Changing a Nanobody Residue by Residue Against an Immunity Protein 35 Domain-Containing Protein

Target, Immunity protein 35 domain-containing protein: MDQDIVMRARVMLLSANRRVVRGVEGLWIYRILTRVEPEAYGSKLAYVLVEASTSPLVRDLPERRMALLDEAVAVATALSPANPFRDKVLARALAAKRRELEGPPSAS
Starting nanobody, numbered straight along the chain: QVQLVESGGGLVQPGGSLRLSCAASGFTISDYDLYWVRQAPGKGPEWLSHMRKSTGTTKYTDSVKGRFTISRDNAKNTLYLQMNSLKPDDTAVYYCVADDGGDDPADYWGQGTQVTVSS

Modelled complex:
Amino acid sequence: MDQDIVMRARVMLLSANRRVVRGVEGLWIYRILTRVEPEAYGSKLAYVLVEASTSPLVRDLPERRMALLDEAVAVATALSPANPFRDKVLARALAAKRRELEGPPSAS
Amino acid sequence: QVQLVESGGGLVQPGGSLRLSCAASGFTISDYDLYWVRQAPGKGPEWLSHMRKSTGTTKYTDSVKGRFTISRDNAKNTLYLQMNSLKPDDTAVYYCVADDGGDDPADYWGQGTQVTVSS
């Protein structure tokens, strides 16, 4: 992993000064940091991926929504089974994936 | 600003002892679930110990039970790991982790401290 990109992600995280950085910024930060410290950042990445799947940016893009959810499940699954945060973020990702497969109501 | 800073790592001979510290700032340590985790090169992470917020009840993984003791000093806002009877297999980077139990994954991690057990 390029150390300059990792350092930039760490600086952006500190500058945001938030418990969880959301949206496109959060995805960029946590994808980078999860590659070098998956146990520390993987739960945050999975969380932000599921949130991103409900964004207006992917409203009409079902394949992109599913890709985000598949990534969230994969990231959460890769966490150590002993990680106390794993099951919560995995269950949330699986629930979101189930809702996506169910689809929106077809009639009001 | 929330921060966790580990210290007290170093080189120690097999059978030796070491005490790790984790100084917290920006939050009250007794309001958080607290953990020690270690990461050895080429191995998966190992979650060693947990101290529950509120009660202070402790739990350990089998590999360290009886040798390691988690404790906290609320006045100093600091978490400790007392490590006794150290073995070469205990060589790793050690991290402290704090979580408030919320629905979002807002766990805080320190940068880690290296422990090396070697002759």

Every structure and every binding effect described here is computed from models; none has been measured.

Step 1 begins with the starting nanobody as the reference. What happens with Y35W/G102R, which enlarges an aromatic residue in CDR1 and puts a long, positive side chain in CDR3?
Result: The modelled interface improves, and the double mutant becomes the reference. Binder Y35 touches target P84 and F85, and W35 keeps both contacts. G102 gives a backbone hydrogen bond to target K88; R102 instead lies against target R19, despite the like charges. The larger aromatic surface at 35 may help, but this step can't separate the two mutations.

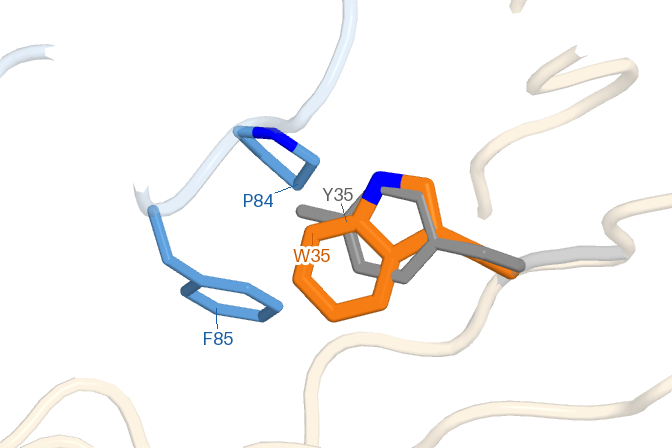
Close-up of Y35W beside target P84 and F85, with the old side chain gray, the new one orange and the target's residues blue. Each close-up shows one of several predicted models, with close polar atoms joined by dashes; the text counts only contacts that most of the models share.

Step 2 tests P105V/Y108I, both in CDR3. Can a branched aliphatic residue stand in for the proline, and another for the tyrosine?
Result: Predicted binding is sharply reduced, so the reference stays. In the reference, P105 sits against target S43, K44 and Y47, while Y108 makes only slight contact with R19. The model finds no reliable placement for the variant, so there are no new contacts to compare. Valine is nonpolar like proline, and the contacts don't explain the size of the drop.

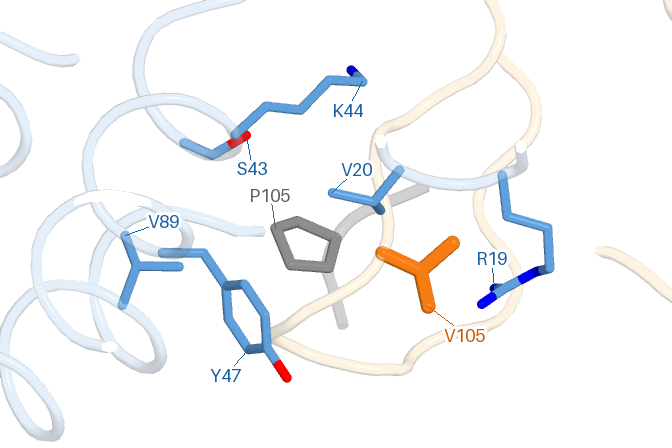
Close-up of P105V, laid onto the earlier design's pose, with target residues including S43, K44 and Y47.

Step 3 tries W35L/D100G. What follows when CDR1 swaps its tryptophan for an aliphatic residue and CDR3 gives up an acid?
Result: The pair is expected to hurt badly, and the reference is kept. W35 covers target P84 and F85, and D100 forms a salt bridge with target R19. The mutant has no dependable modelled pose. Glycine has no charge to offer R19 and leucine has no aromatic ring, so either loss could contribute.

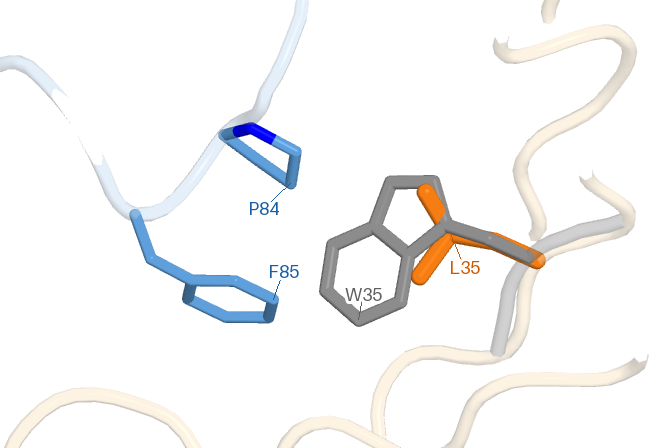
Close-up of W35L, laid onto the earlier design's pose, with target P84 and F85.

Step 4 turns to D104Q/A106V in CDR3. Does an uncharged amide serve in place of the acid, next to a slightly larger residue at 106?
Result: The modelled interface deteriorates severely; the reference doesn't change. D104 forms salt bridges with target R19 and R22 and also touches V20 and Y47, while A106 rests on R19. No trustworthy pose emerges for the variant. Glutamine is polar but neutral, so losing the attraction to two arginines is a likely factor, though A106V may share the blame.

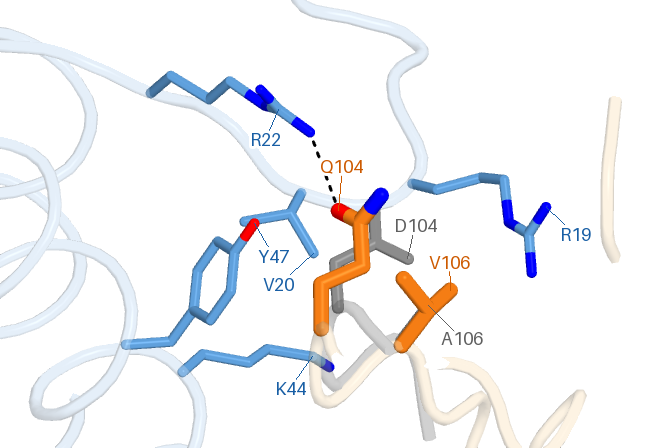
Close-up of D104Q and A106V, with target R19, V20, R22, K44 and Y47.

Step 5 combines R102Q/P105D. How does CDR3 fare with a neutral side chain at 102 and an acid at 105?
Result: Predicted binding falls steeply, and the reference remains in place. R102 lies along target R19, and P105 touches S43, K44 and Y47. The model can't place the variant with confidence. An acid near K44 might look attractive on charge alone, but that isn't enough to rescue this pair. Since P105V also sits in a failed pair, polarity is unlikely to be the whole story at 105.

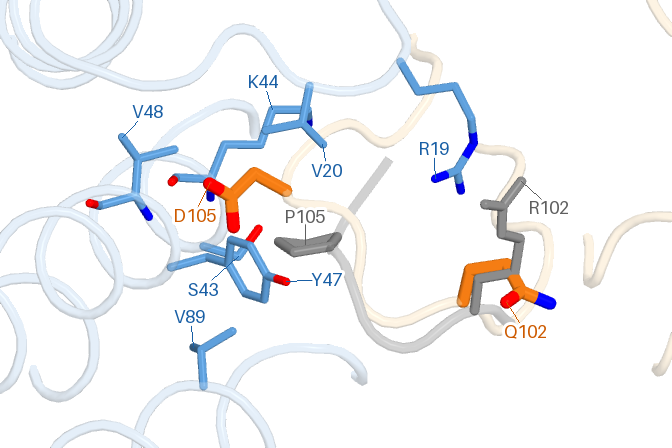
Close-up of P105D and R102Q, laid onto the earlier design's pose, with target residues including R19, S43, K44 and Y47.

Step 6 examines D100A/R102K. One mutation removes a negative charge from CDR3; the other keeps a positive one. What is the combined effect?
Result: A large loss is predicted, and the reference carries on unchanged. D100 has a salt bridge with target R19, and R102 lies against the same arginine. The variant yields no firm pose. Because lysine preserves the charge at 102, the missing acid at 100 is the likelier cause, though the pair doesn't prove it.

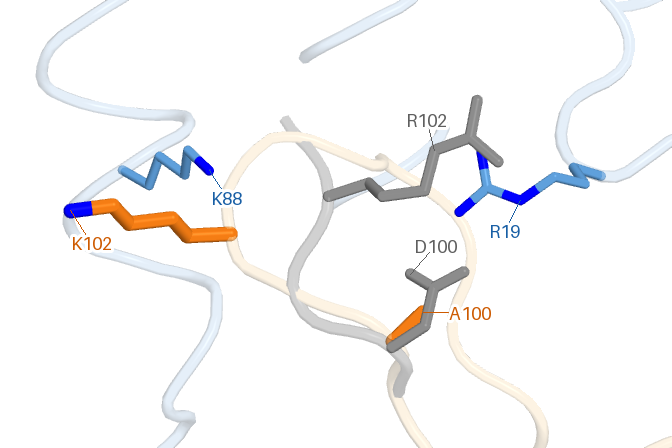
Close-up of R102K and D100A, laid onto the earlier design's pose, with target R19 and K88.

Step 7 pairs D33N in CDR1 with R102G in CDR3. Does the interface notice when 102 goes back to glycine?
Result: Predicted binding is essentially unchanged, and the reference is retained. D33 has no steady contact with the target, and neither does N33. R102 gives up its place against target R19, and G102 makes only a faint contact with K88. The arginine's contact therefore seems to be worth little by itself, perhaps because its charge matches that of R19.

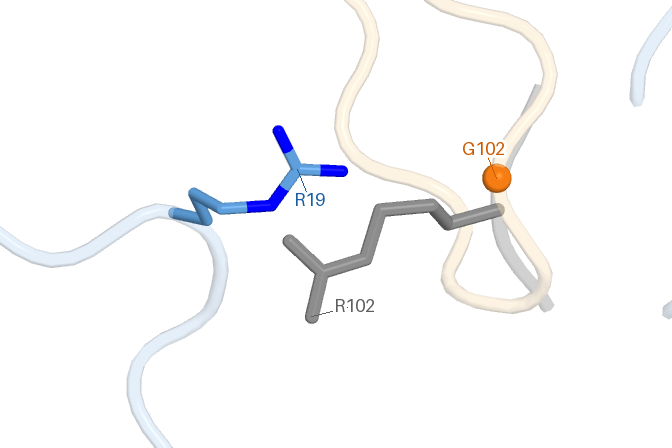
Close-up of R102G, with target R19.

Step 8 introduces D103Y/Y108R, again in CDR3. What do a bulky aromatic residue at 103 and a positive one at 108 do?
Result: The mutations are expected to hurt greatly, so the reference holds. D103 lightly touches target Y47 and K88, and Y108 lightly touches R19. The variant has no pose the model can support. Charge is a plausible factor: the pair removes an acid near K88 and adds a base near R19.

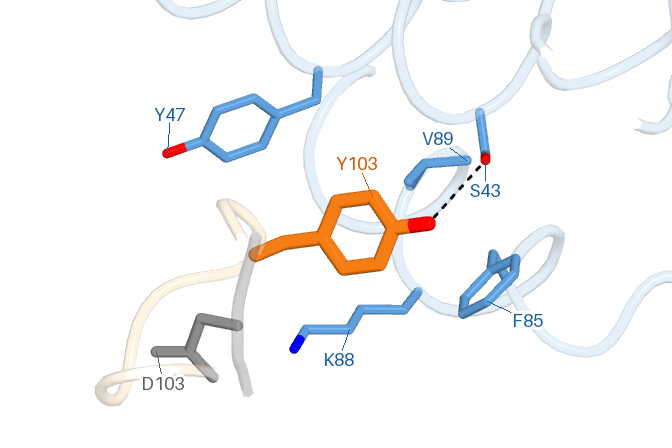
Close-up of D103Y, with target S43, Y47, F85, K88 and V89.

Step 9 makes S54R in CDR2 and D107E in CDR3. Is there anything to gain from a longer acid at 107?
Result: The modelled interface improves, and this variant becomes the new reference. D107 has a salt bridge and a backbone hydrogen bond to target K44 and touches F85. E107 keeps all of these and adds a hydrogen bond to S43, while P105 loses its contact with K44. R54, like S54, has no steady contact. The extra length of glutamate probably helps, but S54R hasn't been tested apart from it.

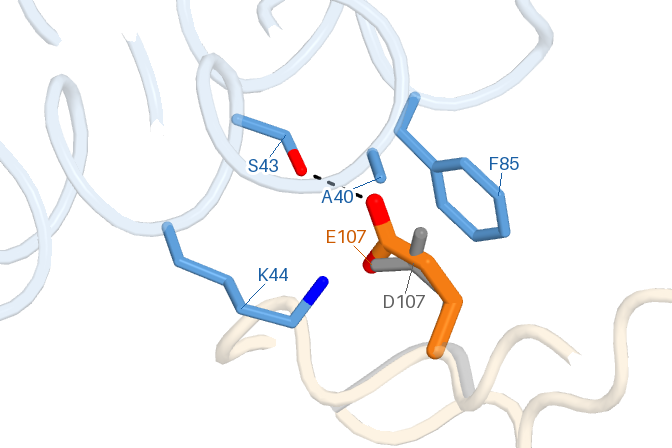
Close-up of D107E, with target A40, S43, K44 and F85.

Step 10 asks about W35Y/R102D. Can a smaller aromatic residue in CDR1 work alongside an acid at 102?
Result: Predicted binding is reduced, and the reference stays. Y35 still touches target P84 and F85, while D102 makes only slight contact with K88. V97 gains contact with F85, and D104 and Y108 gain hydrogen bonds to Y47 and R19. However, D104 loses its salt bridge with R19, and that lost charge pairing may outweigh the gains.

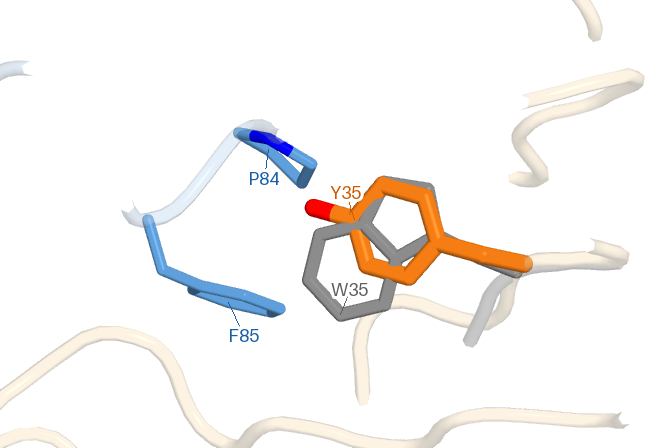
Close-up of W35Y, with target P84 and F85.

Step 11 places serines side by side with A106S/E107S. Can a small hydroxyl group replace the acid at 107?
Result: The modelled interface deteriorates drastically, and the reference is kept. E107 is tied to target K44 by a salt bridge and also reaches S43 and F85. In the variant the nanobody takes up a different pose, where S107 touches L14 and hydrogen-bonds to its backbone, and S106 has no steady contact. Serine has no charge to hold K44, which may be why the original placement is lost.

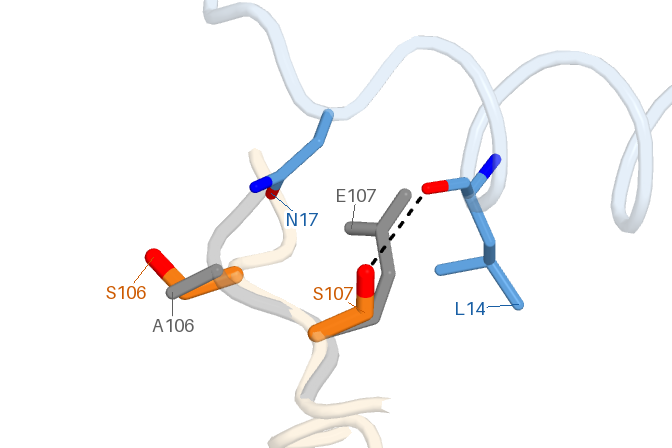
Close-up of E107S and A106S, with the old binder laid onto the new pose and target L14 and N17 drawn.

Step 12 tests W35Y/E107Q. Glutamine is close to glutamate in size but neutral; is size enough?
Result: A large drop in binding is predicted, leaving the reference as it was. Y35 now touches target M7 and L14 instead of P84 and F85. Q107 contacts L14, hydrogen-bonds to its backbone and forms another hydrogen bond to N17, while R102 leaves R19. The missing negative charge at 107 is again a reasonable suspect, with W35Y as a possible contributor.

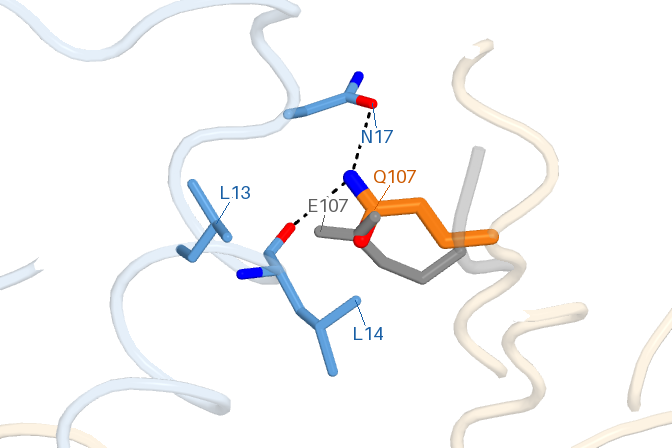
Close-up of E107Q, with the old binder laid onto the new pose and target L13, L14 and N17 drawn.

Step 13 trims CDR3 with A106G/Y108V. What do two smaller side chains do here?
Result: The mutations are expected to help, and the variant becomes the reference. A106 rests on target R19; G106 makes only light contact with R19, V20 and K44. Y108's slight contact with R19 disappears. In exchange, P105 gains a backbone hydrogen bond to K44 and touches it again. Less bulk at 106 may let the loop settle closer, though the two mutations aren't separated.

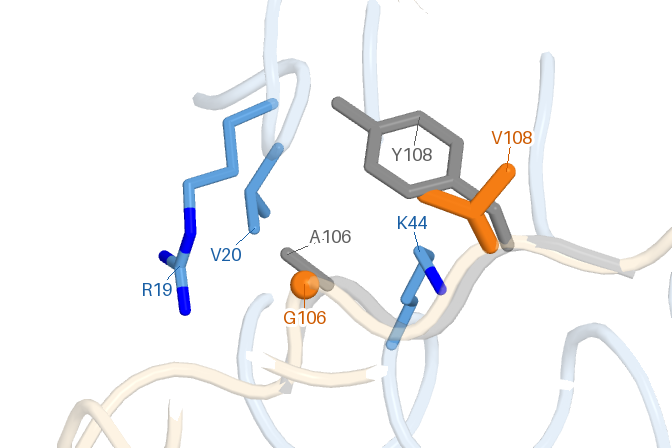
Close-up of A106G and Y108V, with target R19, V20 and K44.

Step 14 goes the other way on size with D104Y/G106F. Can aromatic surface replace an acid and fill the space at glycine?
Result: Predicted binding is cut heavily, and the reference stands. D104's salt bridges with target R19 and R22 vanish, and Y104 only grazes R22, Y47 and K88. F106 does gain contact with V20, K44 and Y47 and a backbone hydrogen bond to R19. V2 also reaches R19, and Y95 hydrogen-bonds to E37. But R102 leaves R19, and P105 loses its backbone hydrogen bond to K44. The new contacts apparently don't make up for the lost charge pairing.

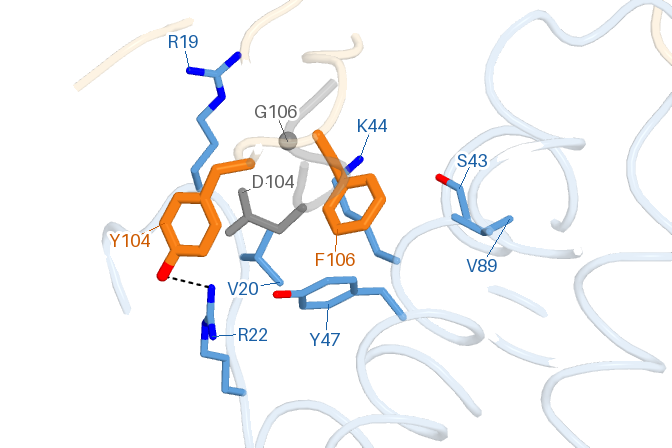
Close-up of D104Y and G106F, with target residues including R19, R22, K44 and Y47.

Step 15 sets W35F beside G106L. Will a smaller ring and a larger aliphatic residue be accepted?
Result: The modelled interface worsens by a wide margin, so the reference is unchanged. F35 still touches target P84 and F85, L106 gains contact with R19 and V20, and V97 reaches F85. Meanwhile R102 moves off R19, and D104 loses its backbone hydrogen bond there. Bulk at 106 may be disturbing the neighboring contacts, but W35F could also contribute.

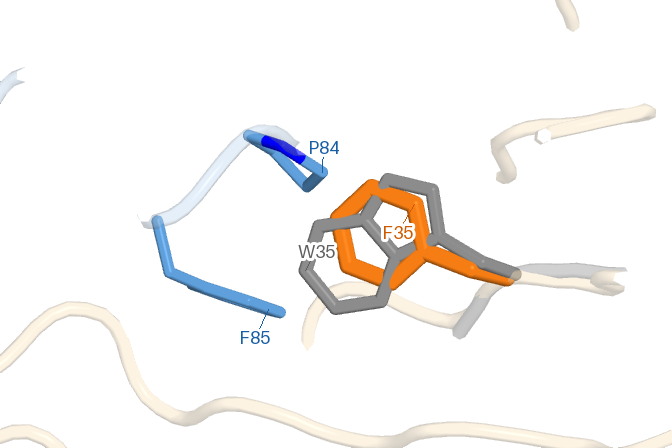
Close-up of W35F, with target P84 and F85.

Step 16 returns both positions of the first step to their original residues, W35Y/R102G, within the current reference. Are the first two mutations still useful?
Result: Predicted binding is reduced, and the reference is not replaced. Y35 keeps P84 and F85, G102 regains a backbone hydrogen bond to target K88, and V2 and V97 gain contacts with R19 and F85. D104, however, loses its salt bridge and backbone hydrogen bond to R19 and its contact with V20. Since R102G is neutral beside D33N in step 7, W35Y is the likelier source of the loss.

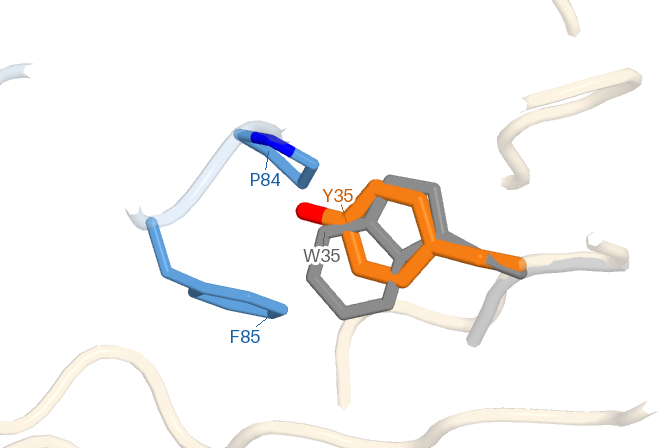
Close-up of W35Y, with target P84 and F85.

The best design overall is therefore the one from step 13, which carries Y35W, S54R, G102R, A106G, D107E and Y108V. It is predicted to bind far better than the starting nanobody, with a confidently modelled interface.
Final nanobody: QVQLVESGGGLVQPGGSLRLSCAASGFTISDYDLWWVRQAPGKGPEWLSHMRKRTGTTKYTDSVKGRFTISRDNAKNTLYLQMNSLKPDDTAVYYCVADDGRDDPGEVWGQGTQVTVSS

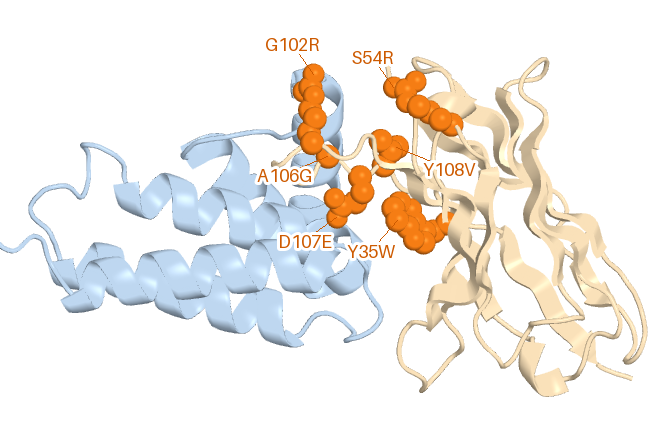
The whole final complex, with the target pale blue, the binder pale orange and the side chains that differ from the start as orange spheres.

What does this target want from a binder? The predictions favor acids facing its basic residues: D100 toward R19, D104 toward R19 and R22, and E107 toward K44. Every neutral replacement tried at these positions belongs to a pair that fails badly. They also favor tryptophan at 35, against P84 and F85; tyrosine, phenylalanine and leucine all appear in weaker pairs, even where the contacts survive. Proline suits 105, where neither valine nor aspartate succeeds. Position 106 seems to need a very small residue: alanine and glycine are accepted, while valine, leucine and phenylalanine all sit in failed pairs. Position 102 is more forgiving, since arginine and glycine can score alike there. Framework residues P45, W47 and W109 meet E39 and its surroundings, but they are never varied, so their importance is untested. The things to avoid are neutralizing the acids, shrinking W35 and adding bulk at 106. Because all the mutations come in pairs, each of these lessons remains an inference.